The starting design is a 113-residue nanobody, modelled against a mostly helical site on the valyl-tRNA synthetase modifier from Muldoonvirus.

Target sequence: MVKIVLGTILGLSLAMPATAKIYDPVMEENLKIARMFCVENSDCVNLLALELDDAYRKGKRLQGSDRPWNLNVNRQTKELTTLCDTAPNKQVCNVYRMKLLERFIEGLDGL

Starting nanobody: QVQLQESGGGLVQPGGSLRLSCAASGTYNGVYVYGWYRQAPGKERELVASITLNGTGYYAESVEGRFTISRDNVKNTLYLQMNSLKPEDTAMYYCRDLFFDSWGQGTQVTVSS

Computed backbone of the complex, before any changes:
Amino acid sequence: MVKIVLGTILGLSLAMPATAKIYDPVMEENLKIARMFCVENSDCVNLLALELDDAYRKGKRLQGSDRPWNLNVNRQTKELTTLCDTAPNKQVCNVYRMKLLERFIEGLDGL
Amino acid sequence: QVQLQESGGGLVQPGGSLRLSCAASGTYNGVYVYGWYRQAPGKERELVASITLNGTGYYAESVEGRFTISRDNVKNTLYLQMNSLKPEDTAMYYCRDLFFDSWGQGTQVTVSS
């Protein structure tokens, strides 16, 4: 049994809405990936999910471009080449770099 | 165990500026300092600013436009430039690492009118 209340009108008993969270499958996937790199740290998860989202959306914006798919991927791969050069943990950083590239490609492919 | 050391806090008048630093000590291939938090008396610790591996900064609404986060990846040192300081910025400021989920001891910022 669910009550809906509208909070501004006298005599009405409509519940109204708490702002419902919109399910966002793109952000859910970003969060899933981010959790692979963050140990019980929700701020870490949120931060990396935002970076993964930027990668996905960059790919998505190029989906209709005149540039061939392979050139878009090669350019993005080159832009990420130096990401981990100064990382304190290069092995973990390189796995994350590959996830960023994969996320870009998923955006480019419309997945 | 990783030790994080904040510095650069102090007493400043409203409108003033401070620059906080956070450095890691010891052998630390896994340490990656990513965020600044603050805790005012009687309040929960809150995220103030964070920075992605690519260097994009994100800010709490209360400090956006006044604070700037940056990181020296070679030294693994995190910075917070705080401009136009207000009394409500008074708090203990902490840095936090990404992979070991460690905190520093904090540096006090006091903005008094």
């Amino acid at each position: 049994m669910v009550k809906i209340v509208l909070g501004t009108i006298l005599g009405l008993s409509l519940a109204m809405p708490a702002t419902a969270k919109i399910y966002d499958p793109v952000m859910e996937e970003n969060l899933k990936i981010a959790r692979m790199f963050c140990v019980e740290n929700s701020d870490c998860v949120n931060l990396l999910a935002l970076e993964l989202d930027d990668a996905y959306r960059k790919g998505k914006r190029l989906q209709g471009s005149d540039r061939p798919w392979n050139l878009n991927v090669n350019r993005q791969t080159k832009e990420l080449t130096t990401l981990c050069d100064t990382a304190p943990n290069k092995q973990v950083c390189n796995v994350y770099r590959m996830k960023l590239l994969e996320r870009f490609i998923e955006g480019l492919d419309g997945l | 165990q990783v030790q994080l050391q904040e510095s650069g806090g102090g007493l400043v008048q409203p409108g003033g500026s401070l620059r906080l630093s956070c450095a890691a000590s010891g052998t630390y291939n896994g340490v990656y300092v990513y965020g600044w938090y603050r805790q005012a008396p009687g309040k929960e610790r809150e995220l103030v600013a964070s920075i992605t591996l690519n260097g994009t900064g994100y800010y709490a609404e209360s400090v956006e436009g006044r604070f700037t986060i940056s990181r020296d990846n070679v030294k693994n040192t995190l910075y917070l430039q705080m401009n136009s300081l207000k009394p409500e910025d008074t708090a203990m400021y902490y840095c936090r690492d990404l992979f070991f989920d460690s905190w520093g001891q904090g540096t006090q910022v006091t903005v008094s009118s």

Residues are numbered sequentially along each chain, not by an antibody scheme. In CDR2, Ser50, Thr52 and Tyr58 lie against target Leu47, Leu53 meets target Leu83, and Thr52 and Tyr58 hydrogen-bond to target Glu51 and Asp54, respectively. Framework Tyr37 and CDR3 Arg96 engage target Asp43. CDR3 Leu98 and Phe99 cover target Cys44, Phe37 and Val92, while CDR1 Tyr32 rests on target Pro88.

All structures and binding effects here are a model's predictions, not measurements. Each candidate makes one change to the reference, the best design up to that point.

## Candidate 1

Glutamate in place of Leu98 presumably makes the binder inferior to the reference. This CDR3 leucine lies against target Cys44, and the variant has no reliable pose. A carboxylate probably suits neither that nonpolar contact nor the neighbouring target Asp43.

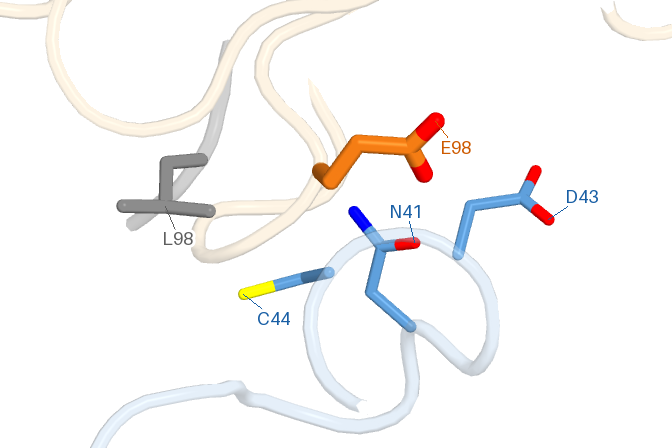
Glutamate in place of Leu98, overlaid on the earlier pose, with the old side chain gray, the new one orange and target Asn41, Asp43 and Cys44 blue. Dashes in these pictures mark polar contacts in a single prediction; the text follows the consensus of the predictions, so the two can differ.

## Candidate 2

With methionine in place of Tyr34, binding should persist about unchanged. The CDR1 tyrosine only grazes target Leu47 and methionine makes no consistent contact, so little seems to be at stake. The change is not kept.

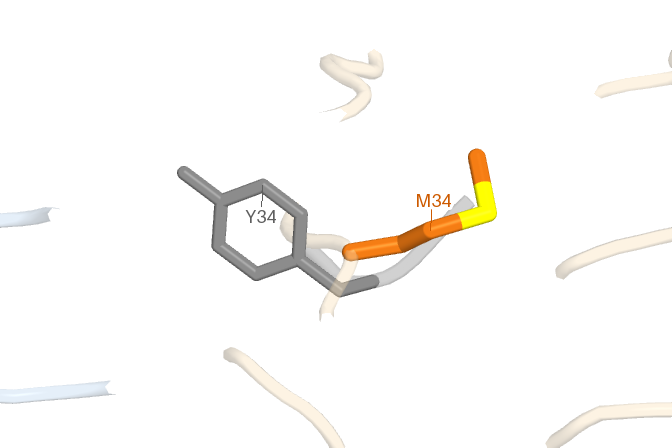
Methionine in place of Tyr34, with the old binder overlaid on the new pose and no target residue near enough to draw.

## Candidate 3

Engineered into the reference, tryptophan in place of Leu53 is predicted to preserve binding. Both side chains meet target Leu83, though the pose shifts and binder Val31 reaches target Tyr96. The site apparently accepts a larger hydrophobe without rewarding it, and leucine stays.

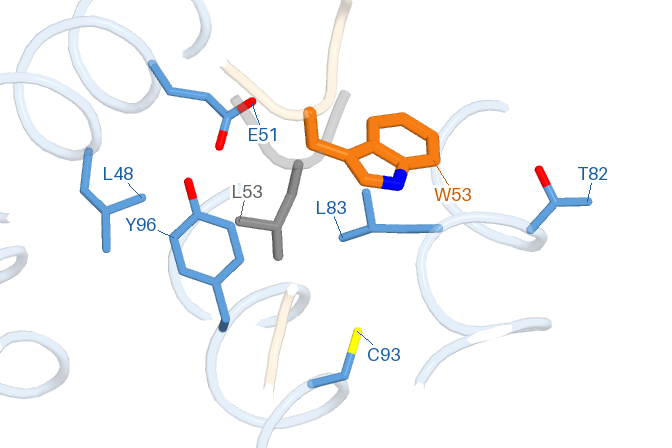
Tryptophan in place of Leu53, with target Leu48, Glu51, Leu83 and Tyr96.

## Candidate 4

The variant with arginine in place of Asn54 outperforms the reference in predicted binding. In CDR2, asparagine only brushes target Glu51 and Leu83, whereas arginine lies along both and extends to Leu80 and Leu100. Binder Val31 also meets target Tyr96. Arginine's long aliphatic stem plausibly covers leucines that asparagine cannot reach. This becomes the reference.

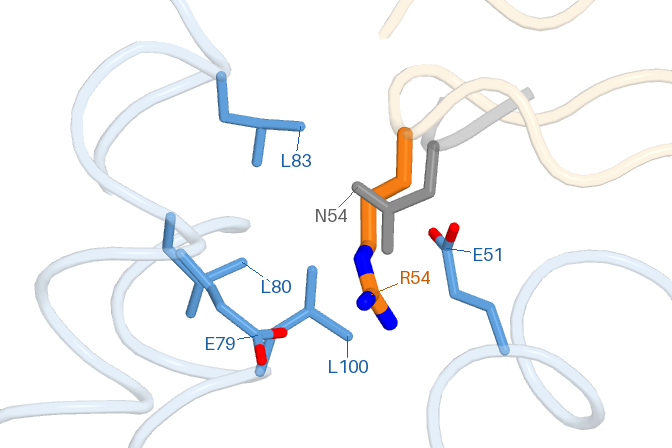
Arginine in place of Asn54, with target Glu51, Leu80, Leu83 and Leu100.

## Candidate 5

Arginine in place of Thr56 presumably leaves the binder on par with the reference. Slight contact with target Glu51 gives way to a salt bridge with target Asp54. Binder Leu53 also reaches target Tyr96, and the Arg54 backbone hydrogen-bonds to Glu51. The cost of desolvating the charges may offset these gains, and threonine stays.

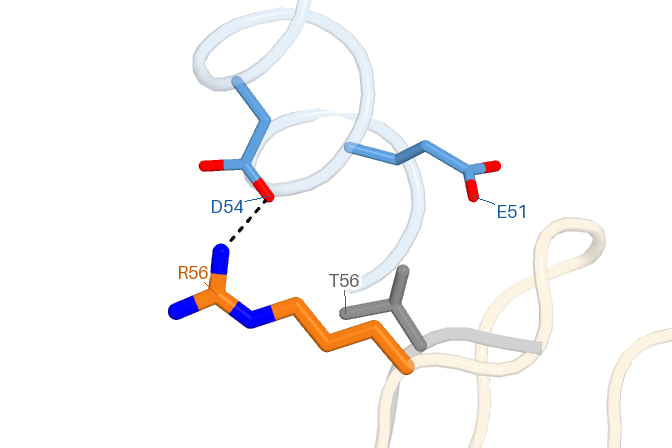
Arginine in place of Thr56, with target Glu51 and Asp54.

## Candidate 6

With lysine in place of Thr52, binding should weaken greatly. Threonine fits against target Leu47 and Glu51 and hydrogen-bonds to the latter, whereas the variant finds no dependable pose. Although its charge complements Glu51, lysine may be too long for the space. It is not kept.

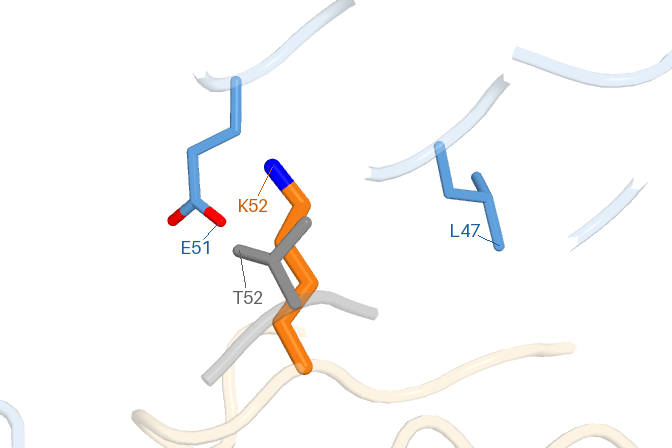
Lysine in place of Thr52, with target Leu47 and Glu51.

## Candidate 7

Introducing isoleucine in place of Thr52 is predicted to loosen binding sharply. Again the model cannot place the binder with confidence. Isoleucine keeps threonine's branching but is larger and cannot hydrogen-bond to target Glu51. Taken with lysine, this suggests a need for a small hydroxyl-bearing residue, and threonine stays.

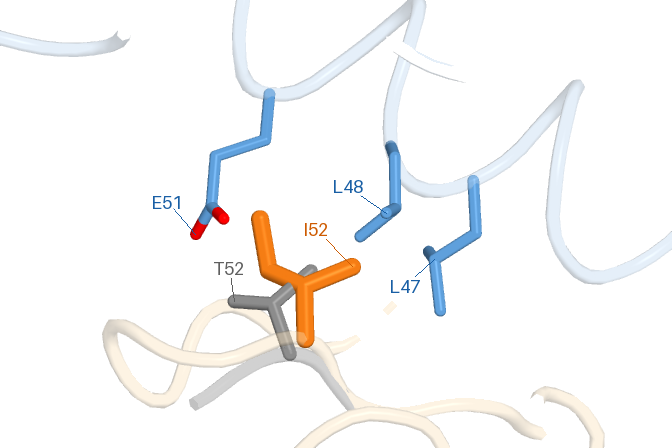
Isoleucine in place of Thr52, overlaid on the earlier pose, with target Leu47, Leu48 and Glu51.

## Candidate 8

The variant with tyrosine in place of Arg96 underperforms the reference by a wide predicted margin. The CDR3 arginine forms a salt bridge with target Asp43, which a neutral ring cannot reproduce, and no trustworthy pose emerges. The charge pair probably helps orient this reference, and arginine stays.

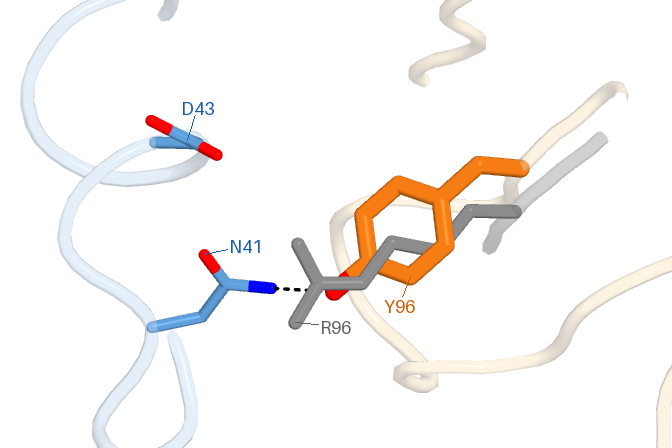
Tyrosine in place of Arg96, with target Asn41 and Asp43.

## Candidate 9

Valine in place of Phe99 presumably makes the binder superior to the reference. In the reference, phenylalanine presses on target Phe37 and Cys38, whereas valine only skims Phe37 and Cys44. Binder Val33 moves from target Leu47 to Cys44 and Leu48, Ser50 and Tyr58 also leave Leu47, and Arg54 approaches the like-charged target Lys58. Removing the ring may let the binder seat better, though these mixed contacts do not clearly explain the gain. Valine is carried forward.

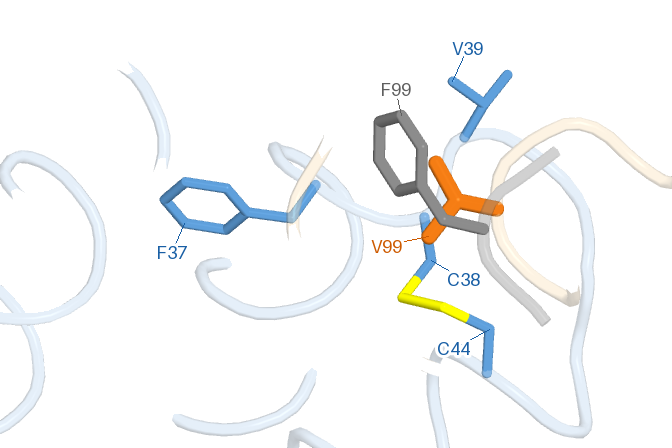
Valine in place of Phe99, with target Phe37, Cys38, Val39 and Cys44.

## Candidate 10

With tyrosine in place of Gly30, binding should weaken substantially. The CDR1 glycine lies lightly against target Asn89 and Val92. Tyrosine contacts Val92 and binder Leu53 reaches target Cys93, but binder Leu98 loses target Asp43. The loop may depend on glycine's small size or backbone freedom, and the reference is unchanged.

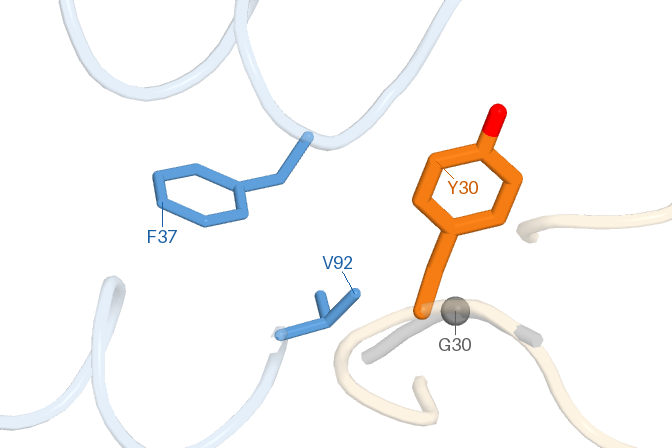
Tyrosine in place of Gly30, with target Phe37 and Val92.

## Candidate 11

Built into the reference, leucine in place of Asn29 is predicted to loosen binding markedly. The backbone hydrogen bond to target Asn89 survives. Binder Ser50 regains target Leu47 and Arg96 pairs with target Asp43, but Val33 loses target Cys44 and Thr56 loses its hydrogen bond and packing with target Glu51. A hydrophobe may be ill suited beside this polar target loop, so asparagine stays.

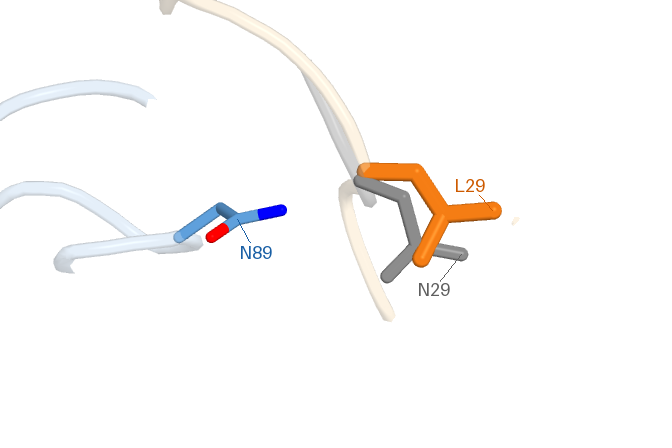
Leucine in place of Asn29, with target Asn89.

## Candidate 12

The variant with tyrosine in place of Asp101 underperforms the reference in predicted binding. The CDR3 aspartate grazes target Asn41, and tyrosine finds no lasting partner. Binder Val33, Ser50 and Tyr58 return to target Leu47, while the Val33 contact with target Cys44 and the Thr56 contacts with target Glu51 disappear. The effect seems indirect, and aspartate stays.

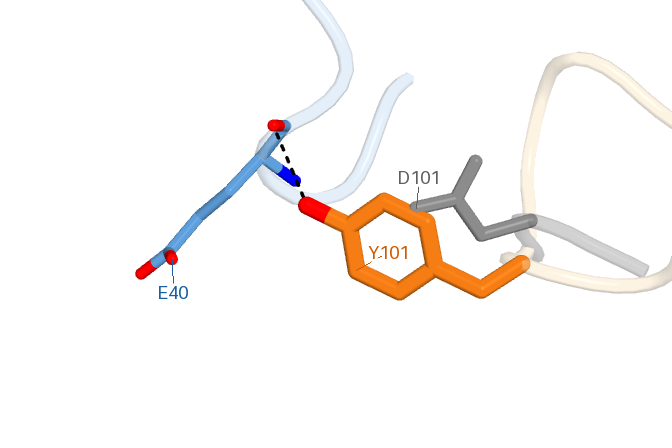
Tyrosine in place of Asp101, with the old binder overlaid on the new pose and target Glu40 drawn.

## Candidate 13

Aspartate in place of Asn29 presumably makes the binder superior to the reference. Where asparagine offers a backbone hydrogen bond to target Asn89, aspartate nestles against Asn89, Gln91 and Val92 and hydrogen-bonds to the backbone of the last two. Binder Tyr32 also gains a hydrogen bond to the Asn89 backbone. A target helix begins here, and the carboxylate probably caps its exposed amides, which leucine could not do. This becomes the reference.

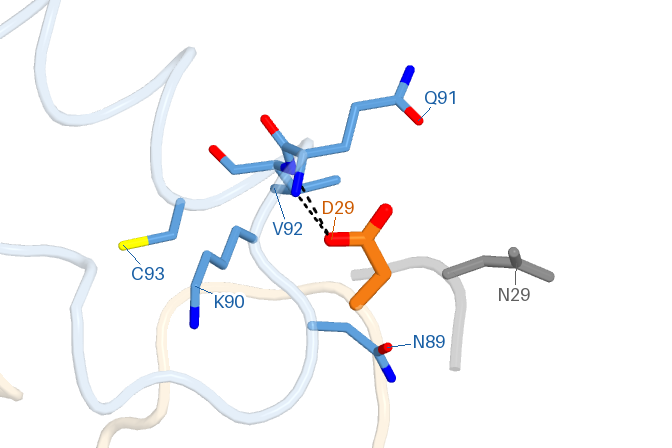
Aspartate in place of Asn29, with target Asn89, Lys90, Gln91, Val92 and Cys93.

## Candidate 14

With leucine in place of Tyr32, binding should weaken. Tyrosine covers target Ala87 and Pro88 and hydrogen-bonds to the Asn89 backbone, whereas leucine meets target Cys93. The pose shifts, and binder Asp29 loses its hydrogen bonds to target Gln91 and Val92. Tyrosine, which is retained, probably holds CDR1 in position for those bonds.

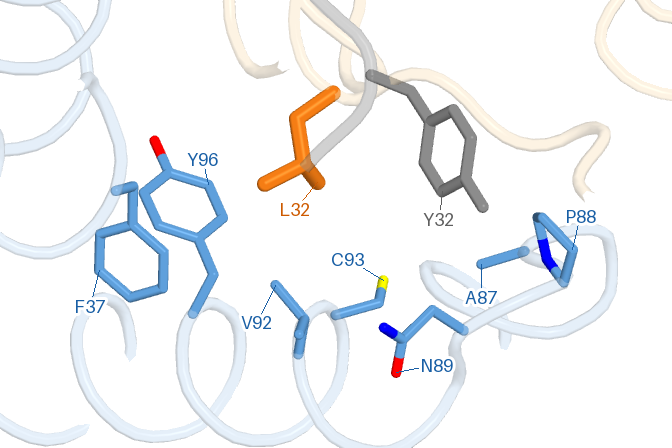
Leucine in place of Tyr32, with target Ala87, Pro88, Asn89, Val92 and Cys93.

## Candidate 15

Engineered into the reference, threonine in place of Gly57 is predicted to tighten binding. Both residues make only marginal contact with target Leu47, and binder Phe100 loses target Val39, so the contacts do not explain the result. Threonine might stiffen CDR2. It is carried forward.

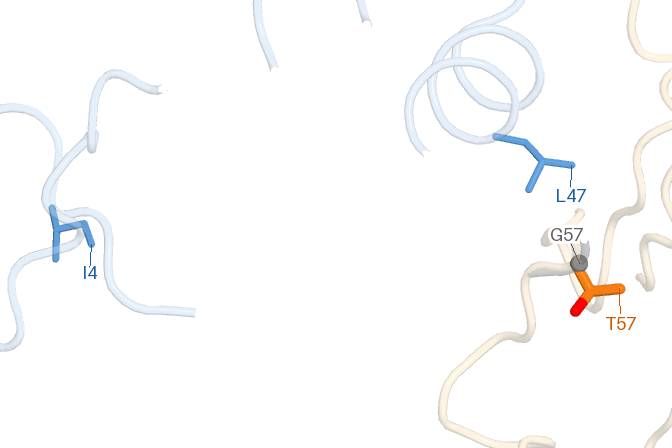
Threonine in place of Gly57, with target Ile4 and Leu47.

## Candidate 16

The variant with tyrosine in place of Gly30, now on the updated reference, falls far below it in predicted binding. Glycine sits lightly by target Val92 and Cys93, while tyrosine holds no stable contact. Binder Tyr32 gains Val92, but Asp29 loses its packing and hydrogen bond there, and Val31 loses target Phe37. The ring probably displaces CDR1, and glycine stays.

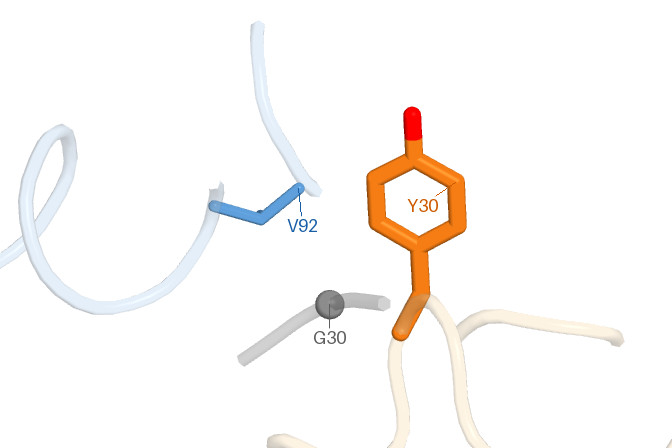
Tyrosine in place of Gly30, with target Val92.

## Candidate 17

Valine in place of Gly30 presumably makes the binder inferior to the reference. Valine makes fuller contact than glycine, against target Asn89 and Val92, but binder Asp29 loses its packing with both and its hydrogen bond to Val92. Even a modest side chain here seems to disturb its neighbour, and the change is not kept.

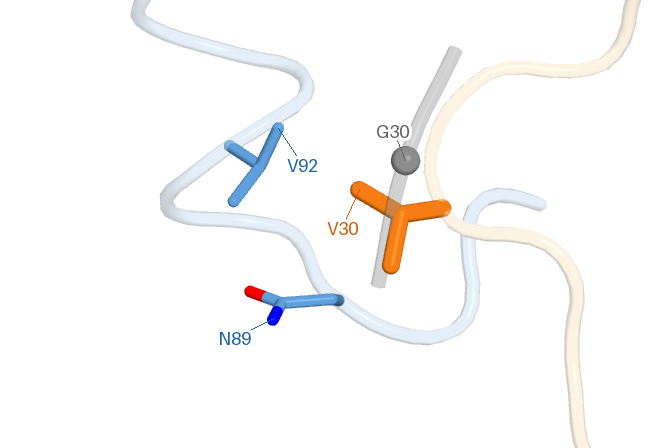
Valine in place of Gly30, with target Asn89 and Val92.

## The final design

The best design overall is candidate 15, which carries Asp29, Arg54, Thr57 and Val99. It is predicted to bind far better than the start, with a confidently modelled interface.

Final sequence: QVQLQESGGGLVQPGGSLRLSCAASGTYDGVYVYGWYRQAPGKERELVASITLRGTTYYAESVEGRFTISRDNVKNTLYLQMNSLKPEDTAMYYCRDLVFDSWGQGTQVTVSS

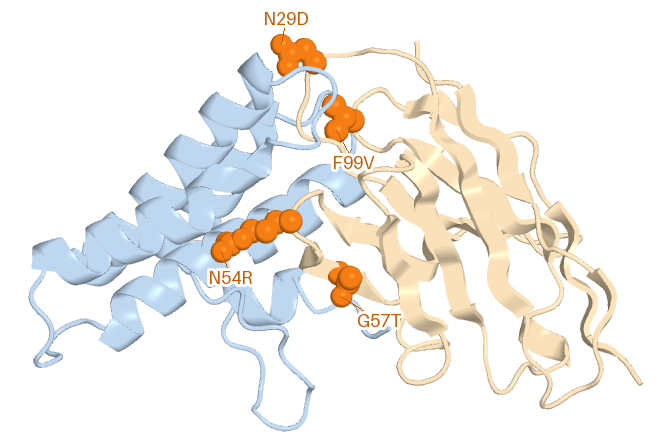
The final complex, with the target pale blue, the binder pale orange and side chains that differ from the start as orange spheres.

The predictions favor a CDR1 fitted to the target's loop and helix start from Ala87 to Val92. This means aspartate at 29 to accept backbone hydrogen bonds, glycine at 30 and tyrosine at 32, with Val31 and Val33 covering nonpolar surface nearby. In CDR2 they favor small hydroxyl-bearing Thr52 at target Glu51, a hydrophobe at 53 on target Leu83, long Arg54 across target Leu80 and Leu83, and threonine at 57 for reasons that remain unclear. Around target Asp43 and Cys44 they favor nonpolar Leu98 and compact Val99, with framework Tyr37 bonded to Asp43. Arg96 also seems worth keeping, although its salt bridge is not a steady feature of the later models.

The changes tried at binder positions 34, 53 and 56 make little predicted difference. The predictions disfavor added bulk at 30 or 52, leucine at 29 or 32, an acid at 98, and tyrosine at 96 or 101.